The target was PtkA, a tyrosine-protein kinase from the Mycobacteriales.

Target sequence: MTDTLVIFDLDGTLTDSAEGIVASFRHALDAVGAPVPDGDLVSMIVGPPMPHTLSRLGLGDRVDEAIAAYRADYTTRGWAMNRVFDGIPELLDDLRTAGVRLAVATSKAEPTAQRILEHFELHEHFEVIAGASPDGTRARKADVVARALELLGDVPERVLMIGDRAHDVEGAAEHGIDTVVVGWGYGREDFAGPDAARPAAHVATVDDLREVLGV

The binder was a 68-residue miniprotein built on three helices.

Starting sequence: DDKLDKKDIEFIEKFFKKYKKLLENIKSEEERKLVIKFLIAFVKYLKKRFGDDWTAVFNYFLEKFFYN

Predicted structure:
Amino acid sequence: MTDTLVIFDLDGTLTDSAEGIVASFRHALDAVGAPVPDGDLVSMIVGPPMPHTLSRLGLGDRVDEAIAAYRADYTTRGWAMNRVFDGIPELLDDLRTAGVRLAVATSKAEPTAQRILEHFELHEHFEVIAGASPDGTRARKADVVARALELLGDVPERVLMIGDRAHDVEGAAEHGIDTVVVGWGYGREDFAGPDAARPAAHVATVDDLREVLGV
Amino acid sequence: DDKLDKKDIEFIEKFFKKYKKLLENIKSEEERKLVIKFLIAFVKYLKKRFGDDWTAVFNYFLEKFFYN
Repeated sequence: MTDTLVIFDLDGTLTDSAEGIVASFRHALDAVGAPVPDGDLVSMIVGPPMPHTLSRLGLGDRVDEAIAAYRADYTTRGWAMNRVFDGIPELLDDLRTAGVRLAVATSKAEPTAQRILEHFELHEHFEVIAGASPDGTRARKADVVARALELLGDVPERVLMIGDRAHDVEGAAEHGIDTVVVGWGYGREDFAGPDAARPAAHVATVDDLREVLGV
Repeated sequence: DDKLDKKDIEFIEKFFKKYKKLLENIKSEEERKLVIKFLIAFVKYLKKRFGDDWTAVFNYFLEKFFYN
């Protein structure tokens, strides 16, 4: 019997957090007098580290002000505009009962991720909750996965990532970790086309994910 | 931070208390615009006072005040 670790992304995988992220993103751009980009904001901004996203908008010397405004608004308002995807609490219970070890690896700031998981009473399922550093030095998914493994110390032979975006696949792959991509998140466009990242599996529903994980 | 004195700490903590209260009570677009102006003024103060270190100061107190 192989000891197994499953690492979950947060936004778009465990929690449906797009509304709060978009609201605080709009607040940040208003704070610096910048226009909101056209198009599908959710697919553009939910998942990647927000400092990286804001840095790519041509804000020049206003970018640090925008990041600060985002963080101030998100930690006081946007974080609570959030909910757990249906079926997730039961999945986590079943995985724990089956002896699967659980961790979180998120591009969201680690203290905020901890607060969200505590708010939804999901934190006790996870041995480690790894997120981006508030100072921005740990922001790439690969770096956050590394932090999760470091905090665990005793990493099982079998490790699997569960995420919704291409950067989950790419970040986990830097550690030789396969990713199952969930279809209920925000990364539908990430996996279209011939050059797209290739996860180990795609699942459409939490029940499909249960079958992949053997619970 | 070696640059933080007692007056800096008191001012910054006062800002975060007021900013949180303003955010929680926004009822109109006009109120939201005022809250944004308040944040921008604070960030300009931090840039002037702490130079390149201003983001570290902002994030330190944001984490200390709201997450703990």

The site on the target was mostly helical, comprising H27 to V32 on one side, D64 to T76 along the middle, and P111, T112 and R115 on the other side, with nearby loops supplying R77, P134 and D135. All structures and binding changes described here were predicted computationally, and none was confirmed by measurement. Each step introduced substitutions into the running best, initially the starting design.

## Step 1: positions 23, 36 and 62

The L23F, I36G, L62Q variant's affinity was estimated to be lower than that of the running best. Binder L23 had rested on target T76, I36 on H27 and A31, and L62 on R71, A72 and T75. The variant could not be placed reliably, but removing one nonpolar side chain and making another polar plausibly weakened the packing.

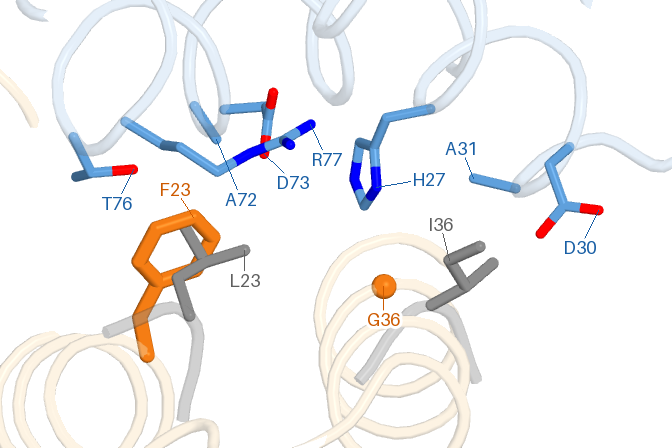
L23F and I36G near target H27, A31 and T76, with old side chains in gray, new ones in orange and target residues in blue. Here and below, any dashes link polar atoms that lie close in one sampled model; the text counts only contacts that most of the models share.

## Step 2: positions 43 and 54

V43R with W54H was predicted to disfavor binding. Binder V43 had lain against target E65, and W54 against D64 and A68. Although arginine might have paired with the acids, no dependable binding mode emerged. The compact valine and broad tryptophan ring may have covered this surface better.

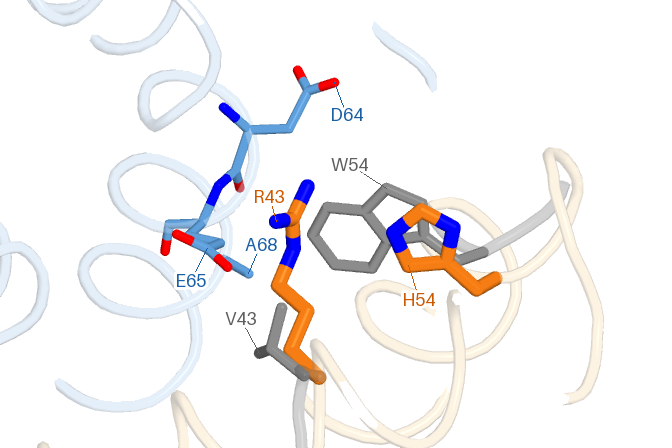
V43R and W54H, laid onto the earlier pose, near target D64, E65 and A68.

## Step 3: positions 43, 44 and 67

For V43S, K44F and Y67S together, predicted affinity went down. Binder V43 had contacted target E65, which K44 only grazed, while Y67 had covered T75, P111 and T112. The variant's position was uncertain, though two small serines probably offered too little packing surface.

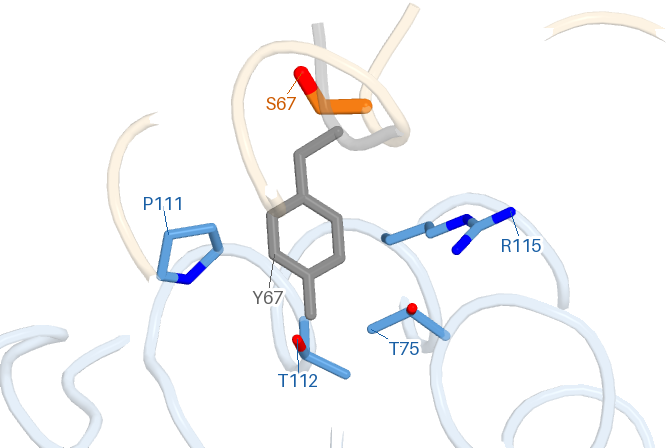
Y67S near target T75, P111, T112 and R115.

## Step 4: positions 36 and 63

The I36F, E63D variant's affinity was estimated to be much higher than that of the running best. In helix 2, F36 kept the contact with target H27 but gave up A31. In helix 3, D63 stayed against target P111 and formed a salt bridge with R71 that glutamate had not made. An aromatic ring suits a histidine neighbor, and the shorter acid may have positioned its charge better, but the two effects were not separated. Both substitutions were carried forward.

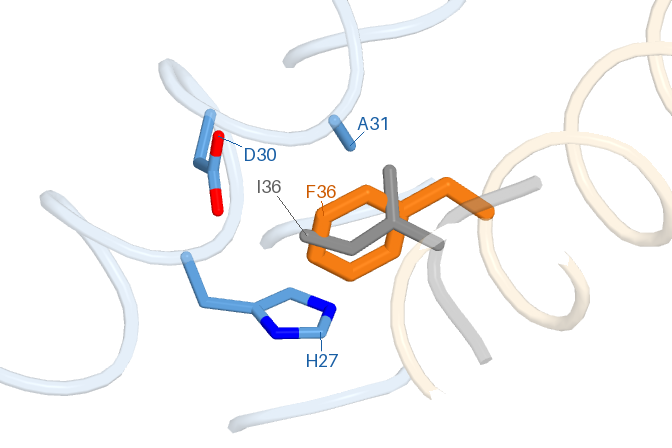
I36F near target H27, D30 and A31.

## Step 5: positions 47, 59 and 66

K47N, N59Y and F66D were predicted to disfavor binding strongly. Binder K47 had formed salt bridges with target D64 and E65, N59 had hydrogen-bonded to R71, and F66 had rested on T75 and T76. No convincing complex was obtained. Losing a complementary charge and exchanging a ring for an acid were both plausible costs.

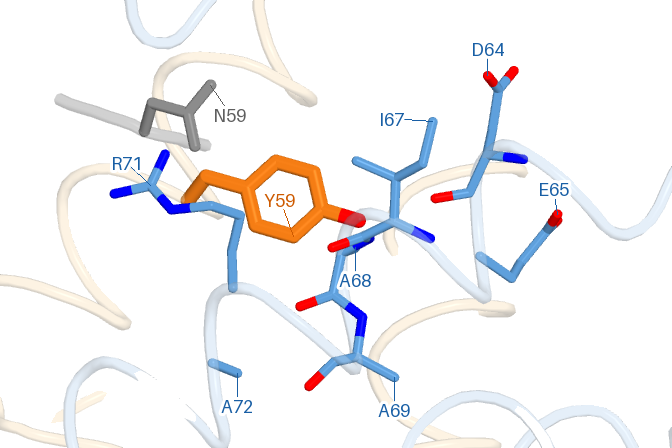
N59Y, laid onto the earlier pose, near target D64, I67 and R71.

## Step 6: positions 54 and 59

With W54N and N59Y, predicted affinity fell sharply. N54 lost the tryptophan's hold on target D64 and A68, while Y59 left R71 and P134 to hydrogen-bond with D64 and lie against I67. The binder shifted, pulling its L62 away from target A72 and T75. The new contacts apparently could not replace the original seating of helix 3.

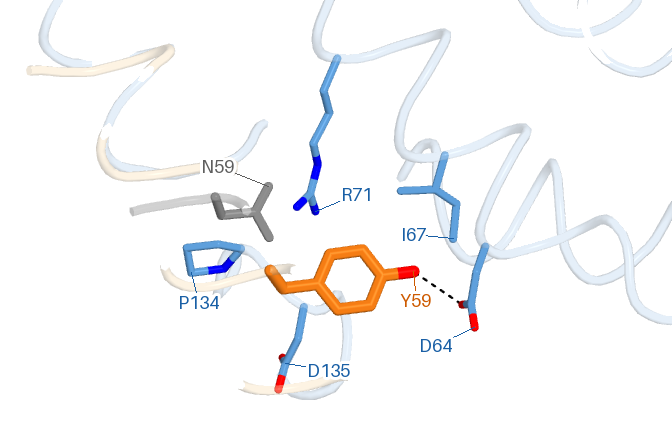
N59Y near target D64, I67, R71 and P134.

## Step 7: positions 23, 36 and 58

The L23K, F36Y, F58L variant's affinity was estimated to be far below that of the running best. The original side chains had met target T76, H27 and A68, respectively. Adding a charge and a hydroxyl while shrinking a ring may have spoiled these contacts, but the modelled complex was too uncertain to tell.

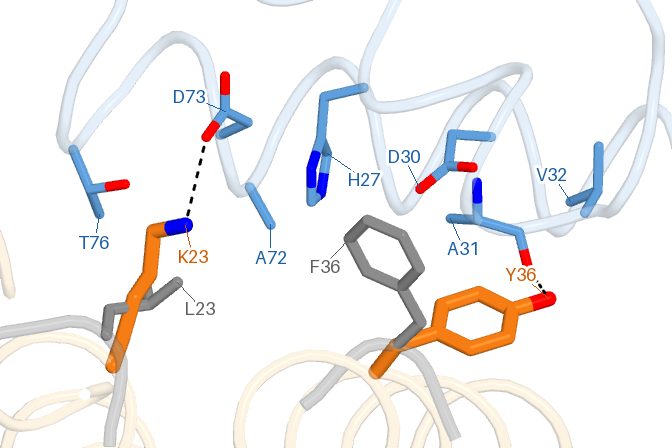
F36Y and L23K near target H27, A31, A72 and T76.

## Step 8: positions 36, 43 and 66

F36H, V43K and F66D were expected to disfavor binding markedly. Binder F36 had lain on target H27, V43 on A68, and F66 on T75 and T76. All three became polar or charged, which probably suited these packing positions poorly, and the variant found no clear placement.

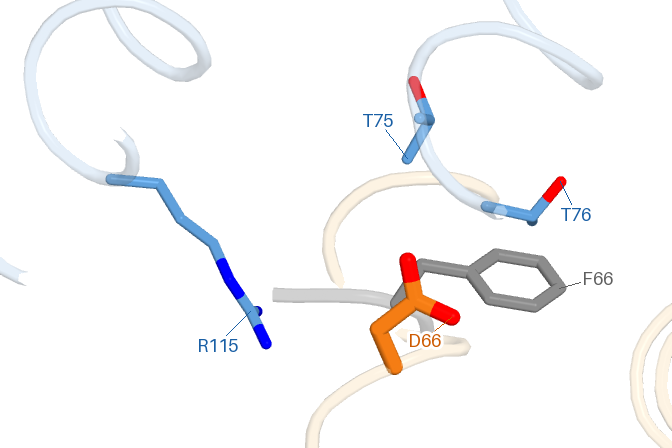
F66D, laid onto the earlier pose, near target T75, T76 and R115.

## Step 9: positions 55 and 67

For T55S with Y67L, predicted affinity went up. Position 55 only brushed target D135 with either side chain. In the binder's terminal loop, L67 retained contacts with target T75, P111 and R115 but lost the tyrosine's packing and hydrogen bond with T112, suggesting that this bond was dispensable. Binder R32 also gained contact with target H27, although the contacts did not clearly explain the improvement. Both substitutions entered the running best.

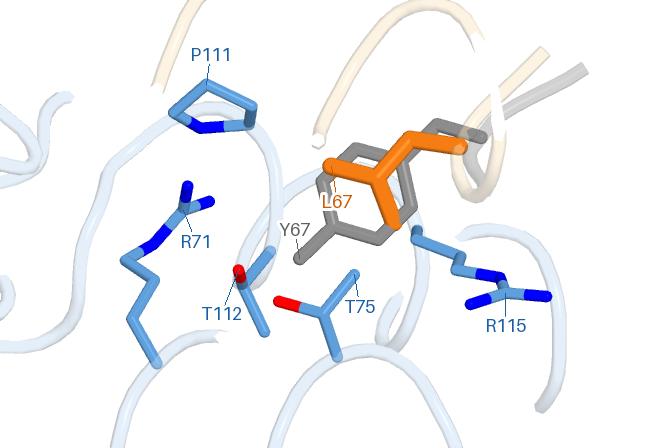
Y67L near target T75, P111, T112 and R115.

## Step 10: positions 44 and 66

The K44F, F66Y variant's affinity was estimated to be much lower than that of the running best. Y66 preserved the contact with target T76 and the backbone hydrogen bond to R115, whereas F44 lost the lysine's contact with E65. Binder R32 also switched its salt bridge from target D73 to D30. Removing a positive charge beside an acid may have mattered, though a cost from the added hydroxyl could not be excluded.

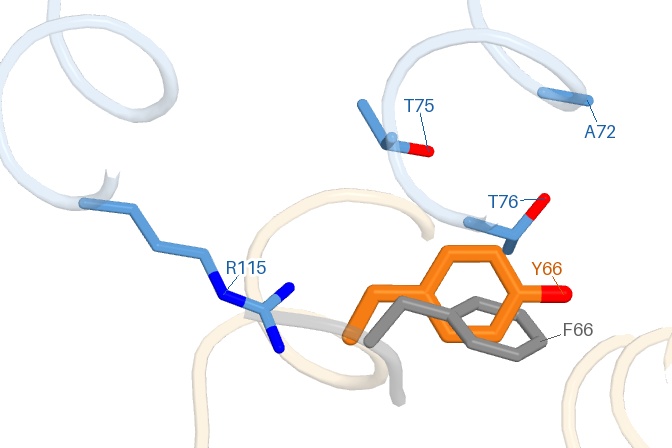
F66Y near target T75, T76 and R115.

## Step 11: positions 33 and 59

K33E with N59D was predicted to disfavor binding. D59 turned a hydrogen bond with target R71 into a salt bridge, but E33 forfeited the lysine's salt bridge with D30, and binder R32 again left target D73 for D30. The charge reversal beside an acidic residue may have outweighed the new pairing.

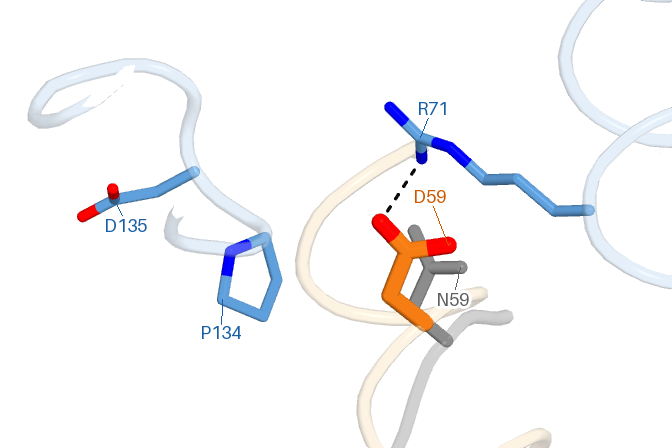
N59D near target R71, P134 and D135.

## Step 12: positions 59 and 67

With N59S and L67P, predicted affinity dropped steeply. S59 still hydrogen-bonded to target R71 but no longer reached P134. P67 lost T75 and P111 and scarcely met R115. Both replacements offered less reach, and proline may also have constrained the loop.

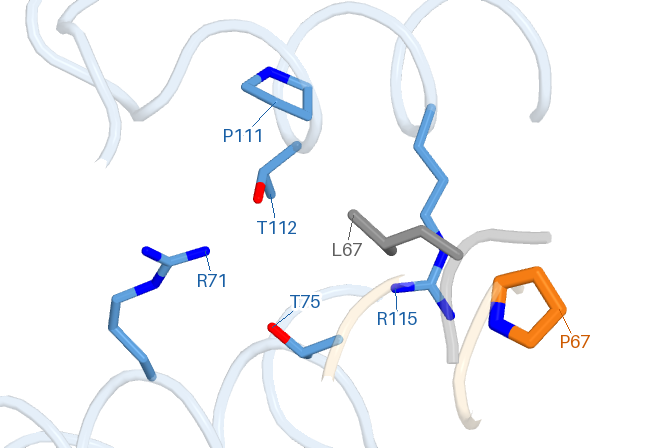
L67P near target T75, P111 and R115.

## Step 13: positions 33, 47 and 66

The K33E, K47R, F66W variant's affinity was estimated to be far lower than that of the running best. E33 put a like charge beside target D30, and R47 paired with E65 but lost D64. W66 lay against target T76 and R115 without the earlier backbone hydrogen bond, while binder L67 lost T75. Poorer charge matching and a bulkier ring could both have contributed.

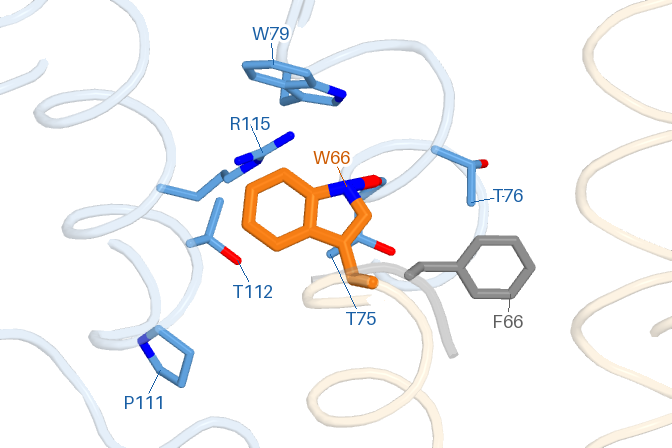
F66W near target T75, T76 and R115.

## Step 14: positions 5, 13 and 19

D5T, E13K and Y19F were predicted to favor binding. Positions 5 and 13 made no lasting target contact before or after. In helix 1, F19 settled against target A72, which tyrosine had only grazed in the running best. Binder L39 gained target A69, and R32 gained a hydrogen bond to T76. A ring without a hydroxyl may have suited the alanine better, but the other substitutions also made the binder more positive opposite an acidic site. All three were retained.

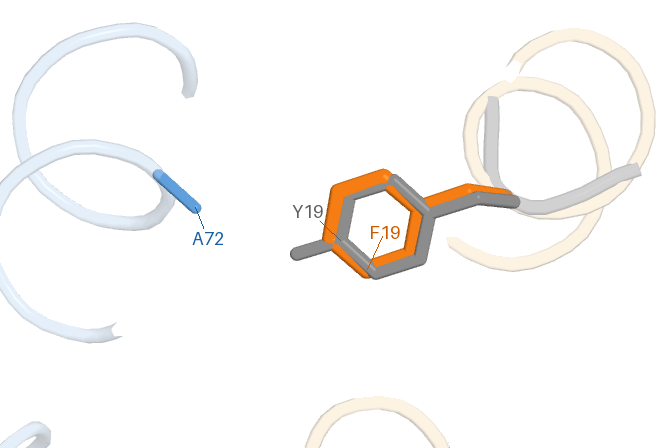
Y19F near target A72.

## Step 15: positions 33, 36 and 39

For K33Q, F36I and L39A, predicted affinity declined greatly. Binder K33 had paired with target D30, F36 by then spanned H27, A69, A72 and D73, and L39 covered A69 and A72. The variant had no trustworthy placement, consistent with losing a salt bridge and much of the nonpolar bulk of helix 2.

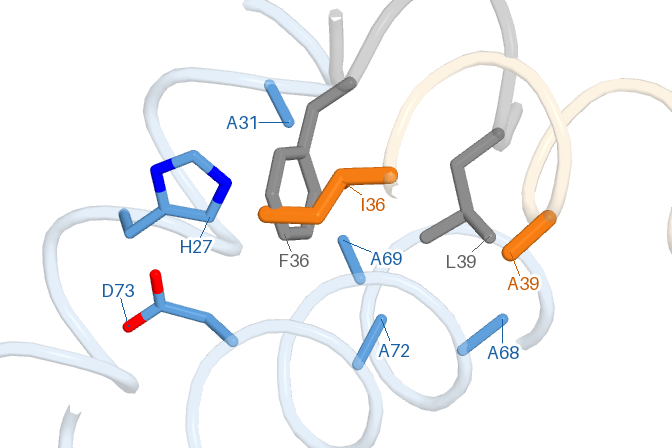
F36I and L39A near target H27, A69, A72 and D73.

## The final design

The best design came from step 14 and carried D5T, E13K, Y19F, I36F, T55S, E63D and Y67L. Its interface was modelled with confidence, and its predicted binding was much stronger than that of the starting design.

Final sequence: DDKLTKKDIEFIKKFFKKFKKLLENIKSEEERKLVFKFLIAFVKYLKKRFGDDWSAVFNYFLDKFFLN

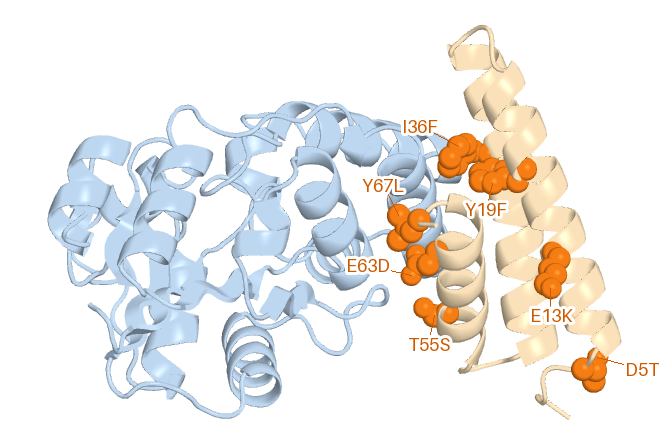
The final complex, with the target in pale blue, the binder in pale orange and side chains that differ from the start as orange spheres.

## What the target wants from a binder

The predictions favored a nonpolar face over target A68, A69, A72, T75 and T76, built from binder F19, L23, F36, L39, V43, W54, F58, L62 and F66. F36 also reached target H27, and leucine at 67 was enough to cover P111.

Around that face, they favored complementary charges: binder R32, K33, K44 and K47 toward target D73, D30, E65 and D64, and the acid D63 with the neutral N59 toward R71.

Since substitutions always came in groups, the lessons for single positions remain inferences. The predictions argued against shrinking the central side chains or making them polar, placing an acid at 33, removing the lysines at 44 and 47, replacing F66, and putting serine or proline at 67.